Changing a minibinder against an HD-GYP domain, one residue at a time

The target is an HD-GYP domain-containing protein from Pseudomonadota: MQGVAPLIRAHHERWDGQGFPDGLRGTAIPLGARILAVADAYEDLRNGRIDGQALSPLDARRAVLAGRGSLFDPGVVDAFASLFSTAPPKP

The starting design is a 67-residue minibinder: SEIERFYLRGLRAFEAAPSLKEAVRELIYYLREMRKILKRSFPGSSPEEIRRLVRFYFRIALREIYP

Predicted starting complex, target first:
Amino acid sequence: MQGVAPLIRAHHERWDGQGFPDGLRGTAIPLGARILAVADAYEDLRNGRIDGQALSPLDARRAVLAGRGSLFDPGVVDAFASLFSTAPPKP
Amino acid sequence: SEIERFYLRGLRAFEAAPSLKEAVRELIYYLREMRKILKRSFPGSSPEEIRRLVRFYFRIALREIYP
């Protein structure tokens, strides 16, 4: 029986195959892990008290977009980005 | 409990999402709201402890959806 949950193990994998521990690439990474990687990174950046100040929504979004095609699944990043592109502020 | 009910609701919304966009949106919302609930439930916890708890509950949720 594994000592580490498969999802936690896989969320350090990179879309480009340069990650660890298994060097999984692309769709070999479970879809849930690919989605988690983006969502978790965004929320961590918005709450980044360990490494300094939390990033604004804009800066956190930009950091996630910077990882498109390398750290993160391009399709997941594009879906993520579409959440911000046309939404007006709350009335 | 409030944590358990919210966790189950988040699971259903994520699994039922009609598109990748909606799945990402639900997951971000779930992580944000879970963090708020856990901060209320464990007010002495460090940010890192809260972060680990959020990931723990999310891992459980993914196992229910993603066998």

The site is mostly helical. The binder's second helix lies across a nonpolar stretch of the target that includes Ile35, Leu36, Ala39, Phe80 and Leu83. Beside it sit the target's acidic Asp40, Glu43 and Asp44, met by arginines from the binder's second and third helices.

Nothing here rests on a binding experiment: every structure and outcome is a prediction. Each trial makes a change to the running best, initially the starting design, and is compared with it.

1. Q: What does Y66F do to a binder loop tyrosine that has no consistent contact with the target? A: It is predicted to be neutral and is not kept. Phe66 reaches the target's Met1 and Val4, and binder Val24 picks up target Leu83. Losing the hydroxyl may suit these nonpolar neighbours, but the added contacts bring no clear advantage.

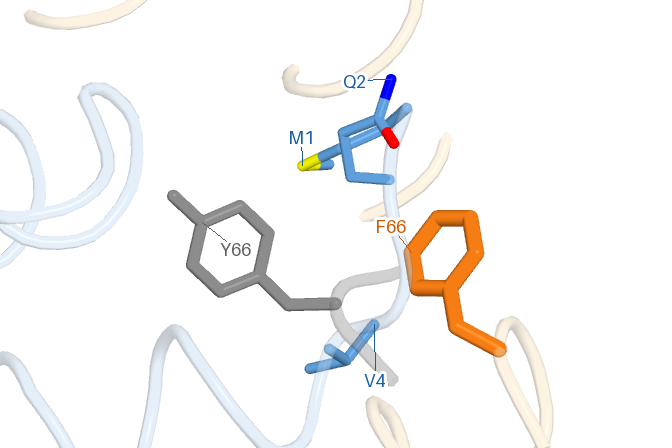
Y66F near target Met1, Gln2 and Val4, with the old binder overlaid on the new pose, the old side chain gray, the new one orange and target residues blue. Dashes in these pictures mark polar contacts in a single prediction; the discussion ignores those that don't recur across predictions.

2. Q: Binder Arg32, in the second helix, forms a salt bridge with target Glu43. What happens with R32Q? A: Predicted affinity holds about level, and arginine stays. Gln32 still lies against Glu43, and binder Val24 gains contact with target Leu83. The charge pair appears dispensable here, at least when a flexible polar side chain takes its place.

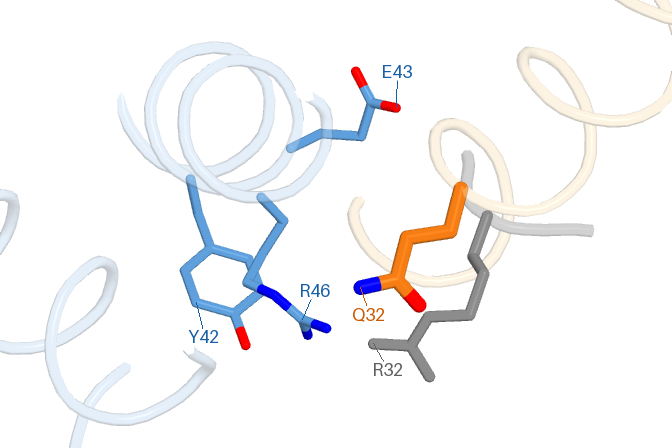
R32Q with target Tyr42, Glu43 and Arg46.

3. Q: How does L62M fare in the binder's third helix, where Leu62 only grazes target Leu7? A: The modelled interaction is essentially unchanged, so the starting design remains the running best. Met62 finds target Val4, but in this pose that contact seems to add little.

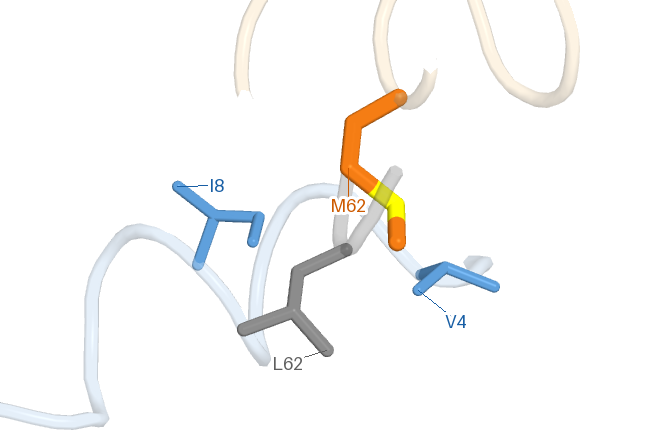
L62M with target Val4 and Ile8, the old binder overlaid on the new pose.

4. Q: Binder Val24 rests against target Phe80 from the second helix. What comes of V24F? A: The change is predicted to impair binding and is dropped. The variant cannot be placed reliably on the target, so its contacts are unknown. A plausible explanation is that a phenyl ring needs more room than this spot offers.

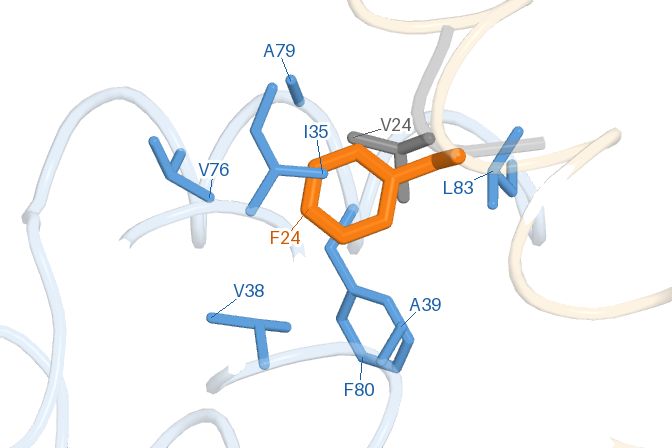
V24F among target Ile35, Val38, Ala39, Val76, Ala79, Phe80 and Leu83.

5. Q: What about R59K, at a third-helix arginine that leans on target Ile8? A: It performs about the same in silico and is not carried forward. Lys59 keeps the Ile8 contact, while binder Val24 and Leu62 reach target Leu83 and Ala5, respectively. Both arginine and lysine have a hydrocarbon stem and a positive tip, which probably lets either serve.

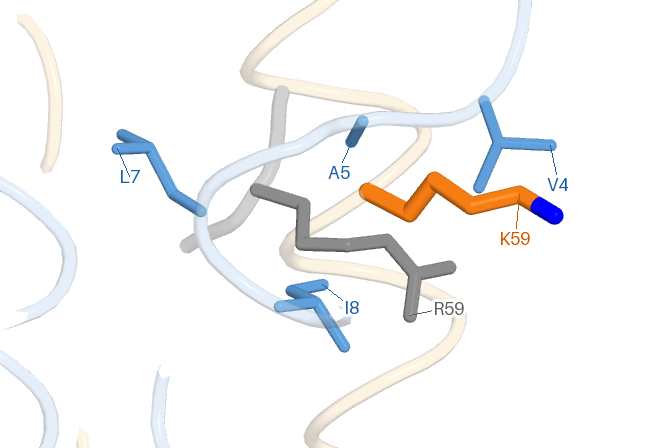
R59K with target Val4, Ala5, Leu7 and Ile8.

6. Q: Binder Ile28, in the second helix, touches target Ala39, Tyr42, Glu43 and Phe80. What is the effect of I28K? A: Predicted affinity falls, and isoleucine stays. No dependable binding arrangement emerges for the variant. Although Glu43 is nearby, the surroundings are largely nonpolar, and burying a charged amine there is likely to be costly.

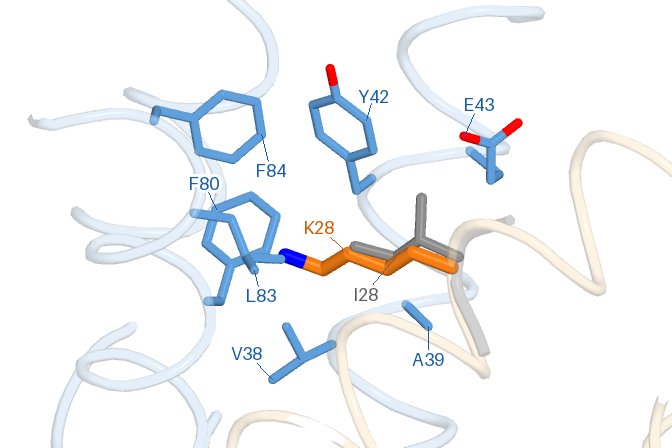
I28K among target Val38, Ala39, Tyr42, Glu43, Phe80, Leu83 and Phe84, the variant overlaid on the earlier design's pose.

7. Q: From the third helix, binder Arg55 forms salt bridges with target Asp40 and Asp44. How does R55Y compare? A: It is predicted to be beneficial and becomes the running best. Tyr55 sits against target Ile8, His11 and Leu36 and hydrogen-bonds to Asp40, which also gains a salt bridge from binder Arg51. Tyrosine seems suited to this border between nonpolar and acidic surface, with a ring for one and a hydroxyl for the other.

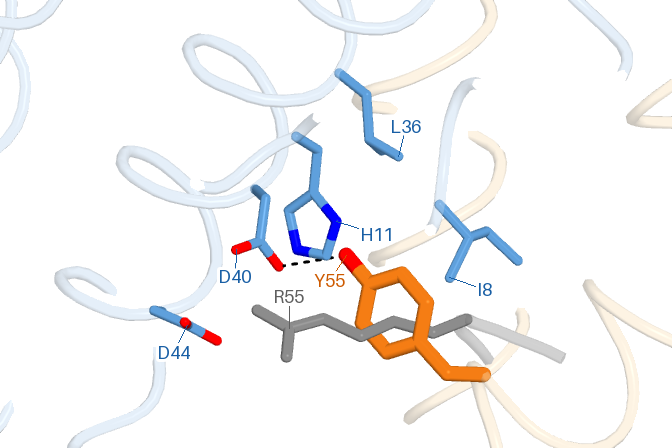
R55Y with target Ile8, His11, Leu36, Asp40 and Asp44.

8. Q: What does R32Y do, given that binder Arg32 pairs with target Glu43 and lies near the like charge of target Arg46? A: The modelled interaction gets weaker, and the change is discarded. Tyr32 touches Glu43 without a salt bridge. Binder Glu48 loses target Ile50, and binder Arg51 comes up against the positive target Arg49. Glutamine gave up the same bridge at no apparent cost in the starting design, so the ring's bulk or these other shifts may matter more than the missing charge.

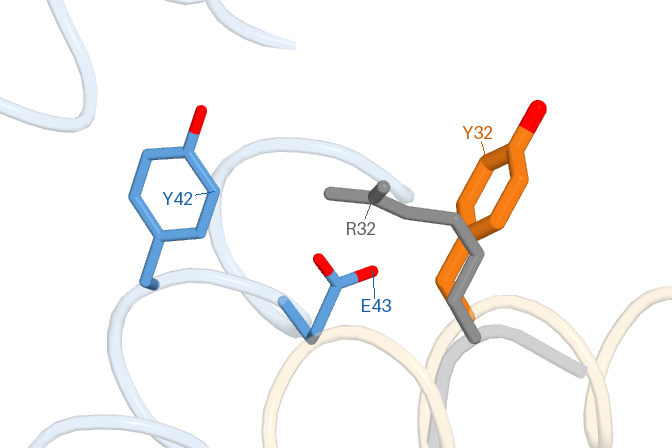
R32Y with target Tyr42 and Glu43.

9. Q: Binder Leu31, in the second helix, contacts target Ala39, Asp40 and Glu43. Where does L31V lead? A: It underperforms in silico, so leucine is retained. Val31 has the same neighbours, but the pose shifts. Binder Leu27 loses target Ala39 and binder Arg35 loses target Asn47, while binder Leu62 gains target Gly32. The shorter side chain may force the helix to settle differently, at its neighbours' expense.

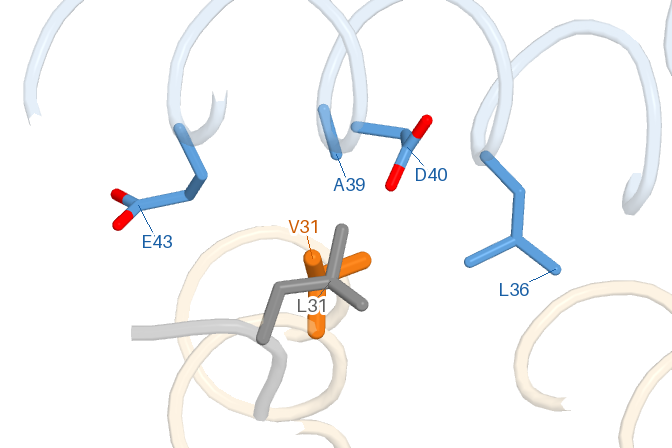
L31V with target Leu36, Ala39, Asp40 and Glu43.

10. Q: Binder Phe58, in the third helix, lies against target Leu7, Ile8 and Leu36. What follows from F58A? A: Predicted affinity rises sharply, making this the running best. Ala58 only brushes Leu36, and the binder takes a new pose. Its Leu62 now meets target Gly32 and Leu36, and its Arg51 touches target Arg49 while giving up the bridge to Asp40. Binder Phe14 and Glu48 lose target Ile35 and Ile50, respectively. The ring may have been propping the binder away from a better fit, despite its own contacts.

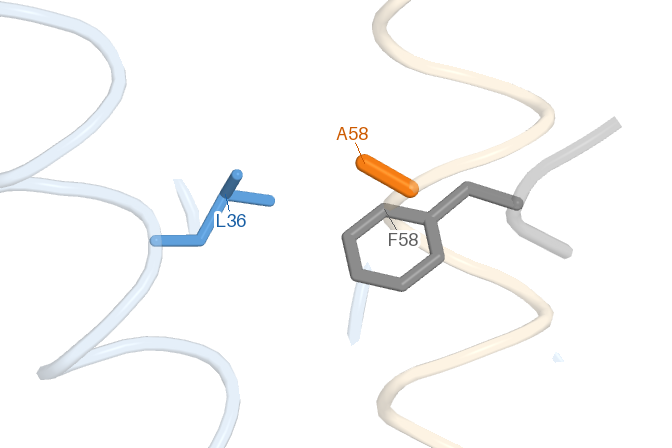
F58A with target Leu36, the old binder overlaid on the new pose.

11. Q: With binder Leu62 now against target Gly32 and Leu36, what does L62Y do? A: It is predicted to be strongly deleterious and is set aside. The pose moves again, with Tyr62 at target Gly3 and Val4. Binder Phe14 and Tyr55 regain target Ile35 and Ile8, but binder Tyr66 loses its hold on target Leu31 and Gly32. A broad, rigid ring probably cannot fit where leucine did.

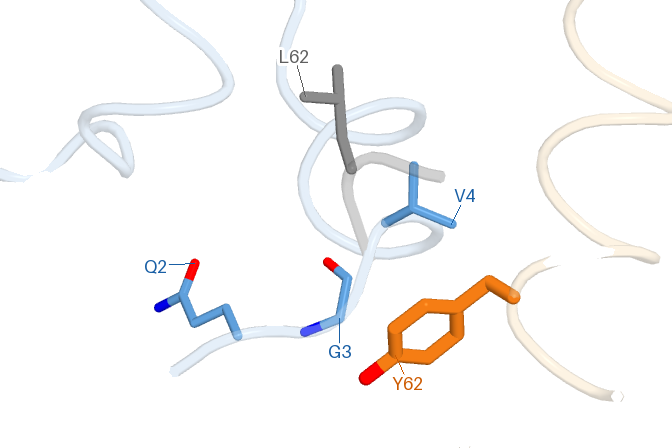
L62Y with target Gln2, Gly3 and Val4, the old binder overlaid on the new pose.

12. Q: How does L62M fare in the present design, starting from the same contacts with target Gly32 and Leu36? A: The variant outperforms the running best in silico and replaces it. Met62 keeps Gly32 but not Leu36, so the contacts alone do not explain the gain. A flexible, unbranched chain may fit more comfortably over glycine, which leaves the backbone exposed. The same change was neutral in trial 3, when this position faced a different part of the target.

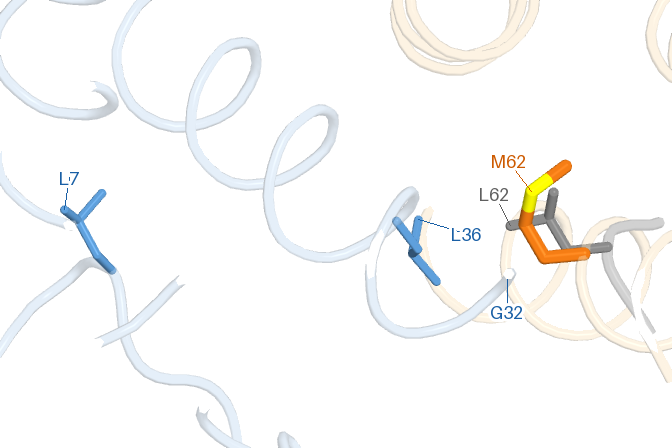
L62M with target Leu7, Gly32 and Leu36.

13. Q: Early in the second helix, binder Lys21 touches target Ser82 and Leu83. What is the result of K21R? A: Predicted binding hardly moves, and lysine stays. Arg21 hydrogen-bonds to Ser82 and keeps Leu83. A hydrogen bond at the rim probably competes with water, leaving little net benefit.

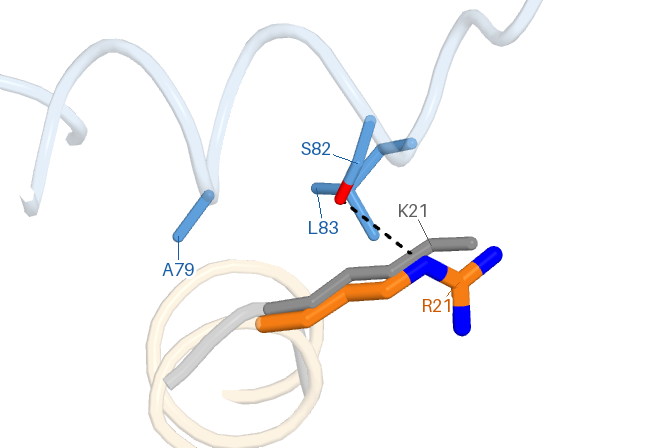
K21R with target Ala79, Ser82 and Leu83.

14. Q: The binder's loop residue Tyr66 now rests on target Leu31, Gly32 and Ile35. What happens with Y66R? A: The modelled interaction gets much weaker, so tyrosine is kept. Arg66 finds no lasting contact, though binder Met62 reaches Ile35. This nonpolar patch likely suits an aromatic ring far better than a charged group. The neutral phenylalanine of trial 1 kept the ring and was tested before the position held this patch.

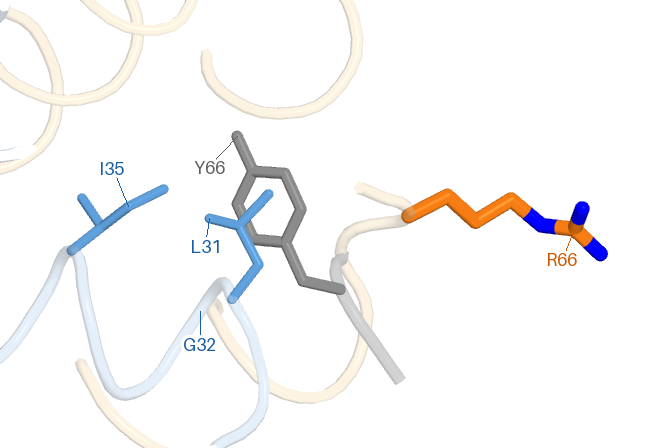
Y66R with target Leu31, Gly32 and Ile35.

15. Q: Binder Ala23, in the second helix, is just within reach of target Ile35. What does A23I bring? A: The change is predicted to be neutral and is not adopted. Ile23 makes fuller contact with Ile35, and binder Ala58 settles against target Leu36. There seems to be room for more bulk, but other binder residues already cover Ile35.

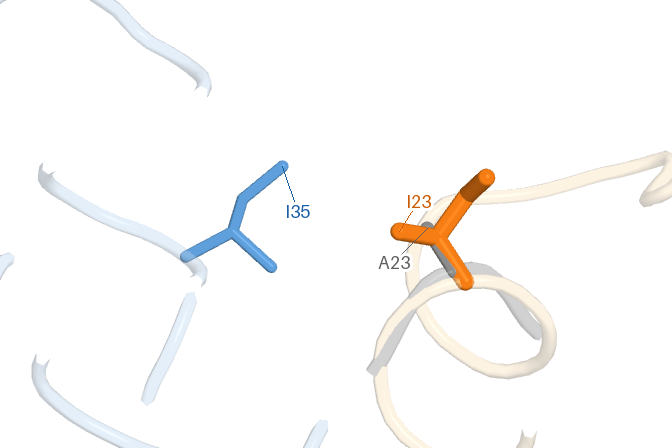
A23I with target Ile35.

16. Q: Binder Arg51, in the third helix, pairs with target Asp44, touches target Arg49 and lies near target Arg9. What does the charge reversal R51E do? A: Predicted affinity stays much the same, and the running best stands. Glu51 pairs with Arg49 but sits near the like charge of Asp44. Binder Arg35 leaves target Asn47 for a bridge to target Glu43, close to Arg49. On this mixed surface, either charge finds both attraction and repulsion, which may roughly cancel.

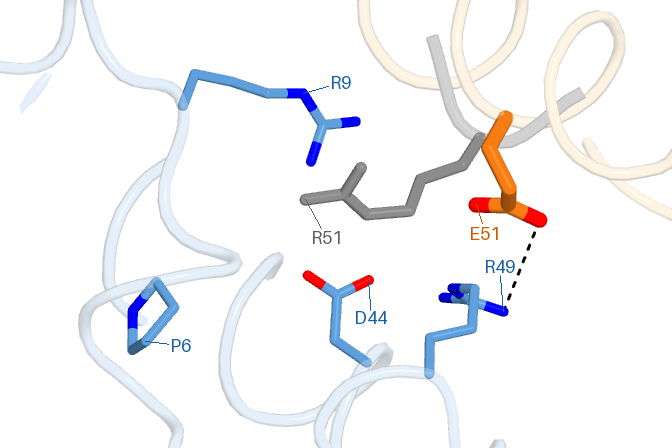
R51E with target Pro6, Arg9, Asp44 and Arg49.

17. Q: Binder Leu27, in the second helix, sits against target Ile35, Leu36 and Ala39. How does L27M compare? A: It makes little difference in silico, and leucine remains. Met27 holds the same contacts, while binder Leu31 and Ala58 both gain target Leu36. The spot appears to accept either of these similarly sized nonpolar side chains.

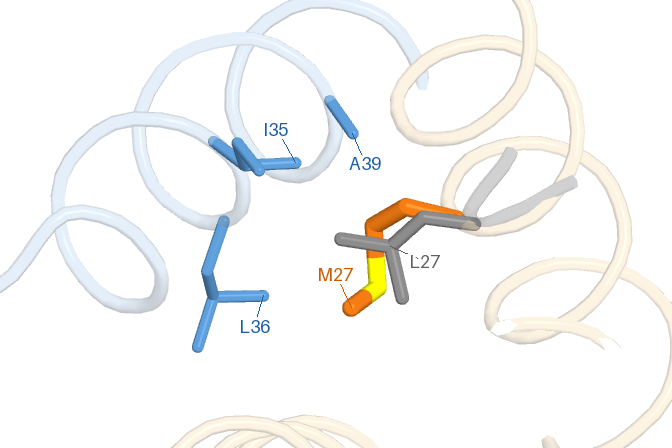
L27M with target Ile35, Leu36 and Ala39.

The best design overall carries R55Y+F58A+L62M. It far outperforms the starting design in silico, and its interface is predicted with confidence: SEIERFYLRGLRAFEAAPSLKEAVRELIYYLREMRKILKRSFPGSSPEEIRRLVYFYARIAMREIYP

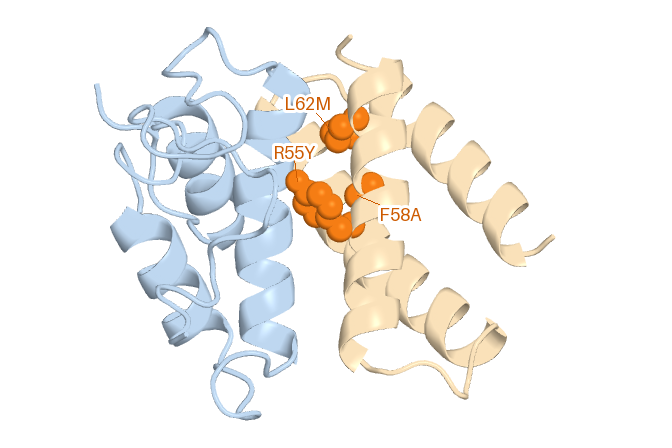
The final complex, with the target pale blue, the binder pale orange and the side chains that differ from the start as orange spheres.

The predictions favor a nonpolar face on the binder's second helix, with Leu20, Val24, Leu27, Ile28 and Leu31 covering the target surface around Ile35, Leu36, Ala39 and Phe80. Position 24 does better with valine than with a large ring, 28 with isoleucine than with lysine, and 31 with leucine than with the shorter valine. Position 27 accepts leucine or methionine.

Along the third helix and the loop after it, they favor tyrosine at 55, between target Leu36 and Asp40, and a small residue at 58. In the resulting pose, flexible methionine does best at 62, over target Gly32, and Tyr66 covers target Leu31, Gly32 and Ile35. Rings at 58 or 62 and arginine at 66 carry the largest predicted penalties.

The charged rim looks more forgiving. Binder positions 21 and 59 tolerate lysine or arginine, 51 takes either charge, and 32 accepts glutamine, though tyrosine is disfavored there. For this target, the predictions favor well-fitting nonpolar side chains over simply adding contacts or salt bridges.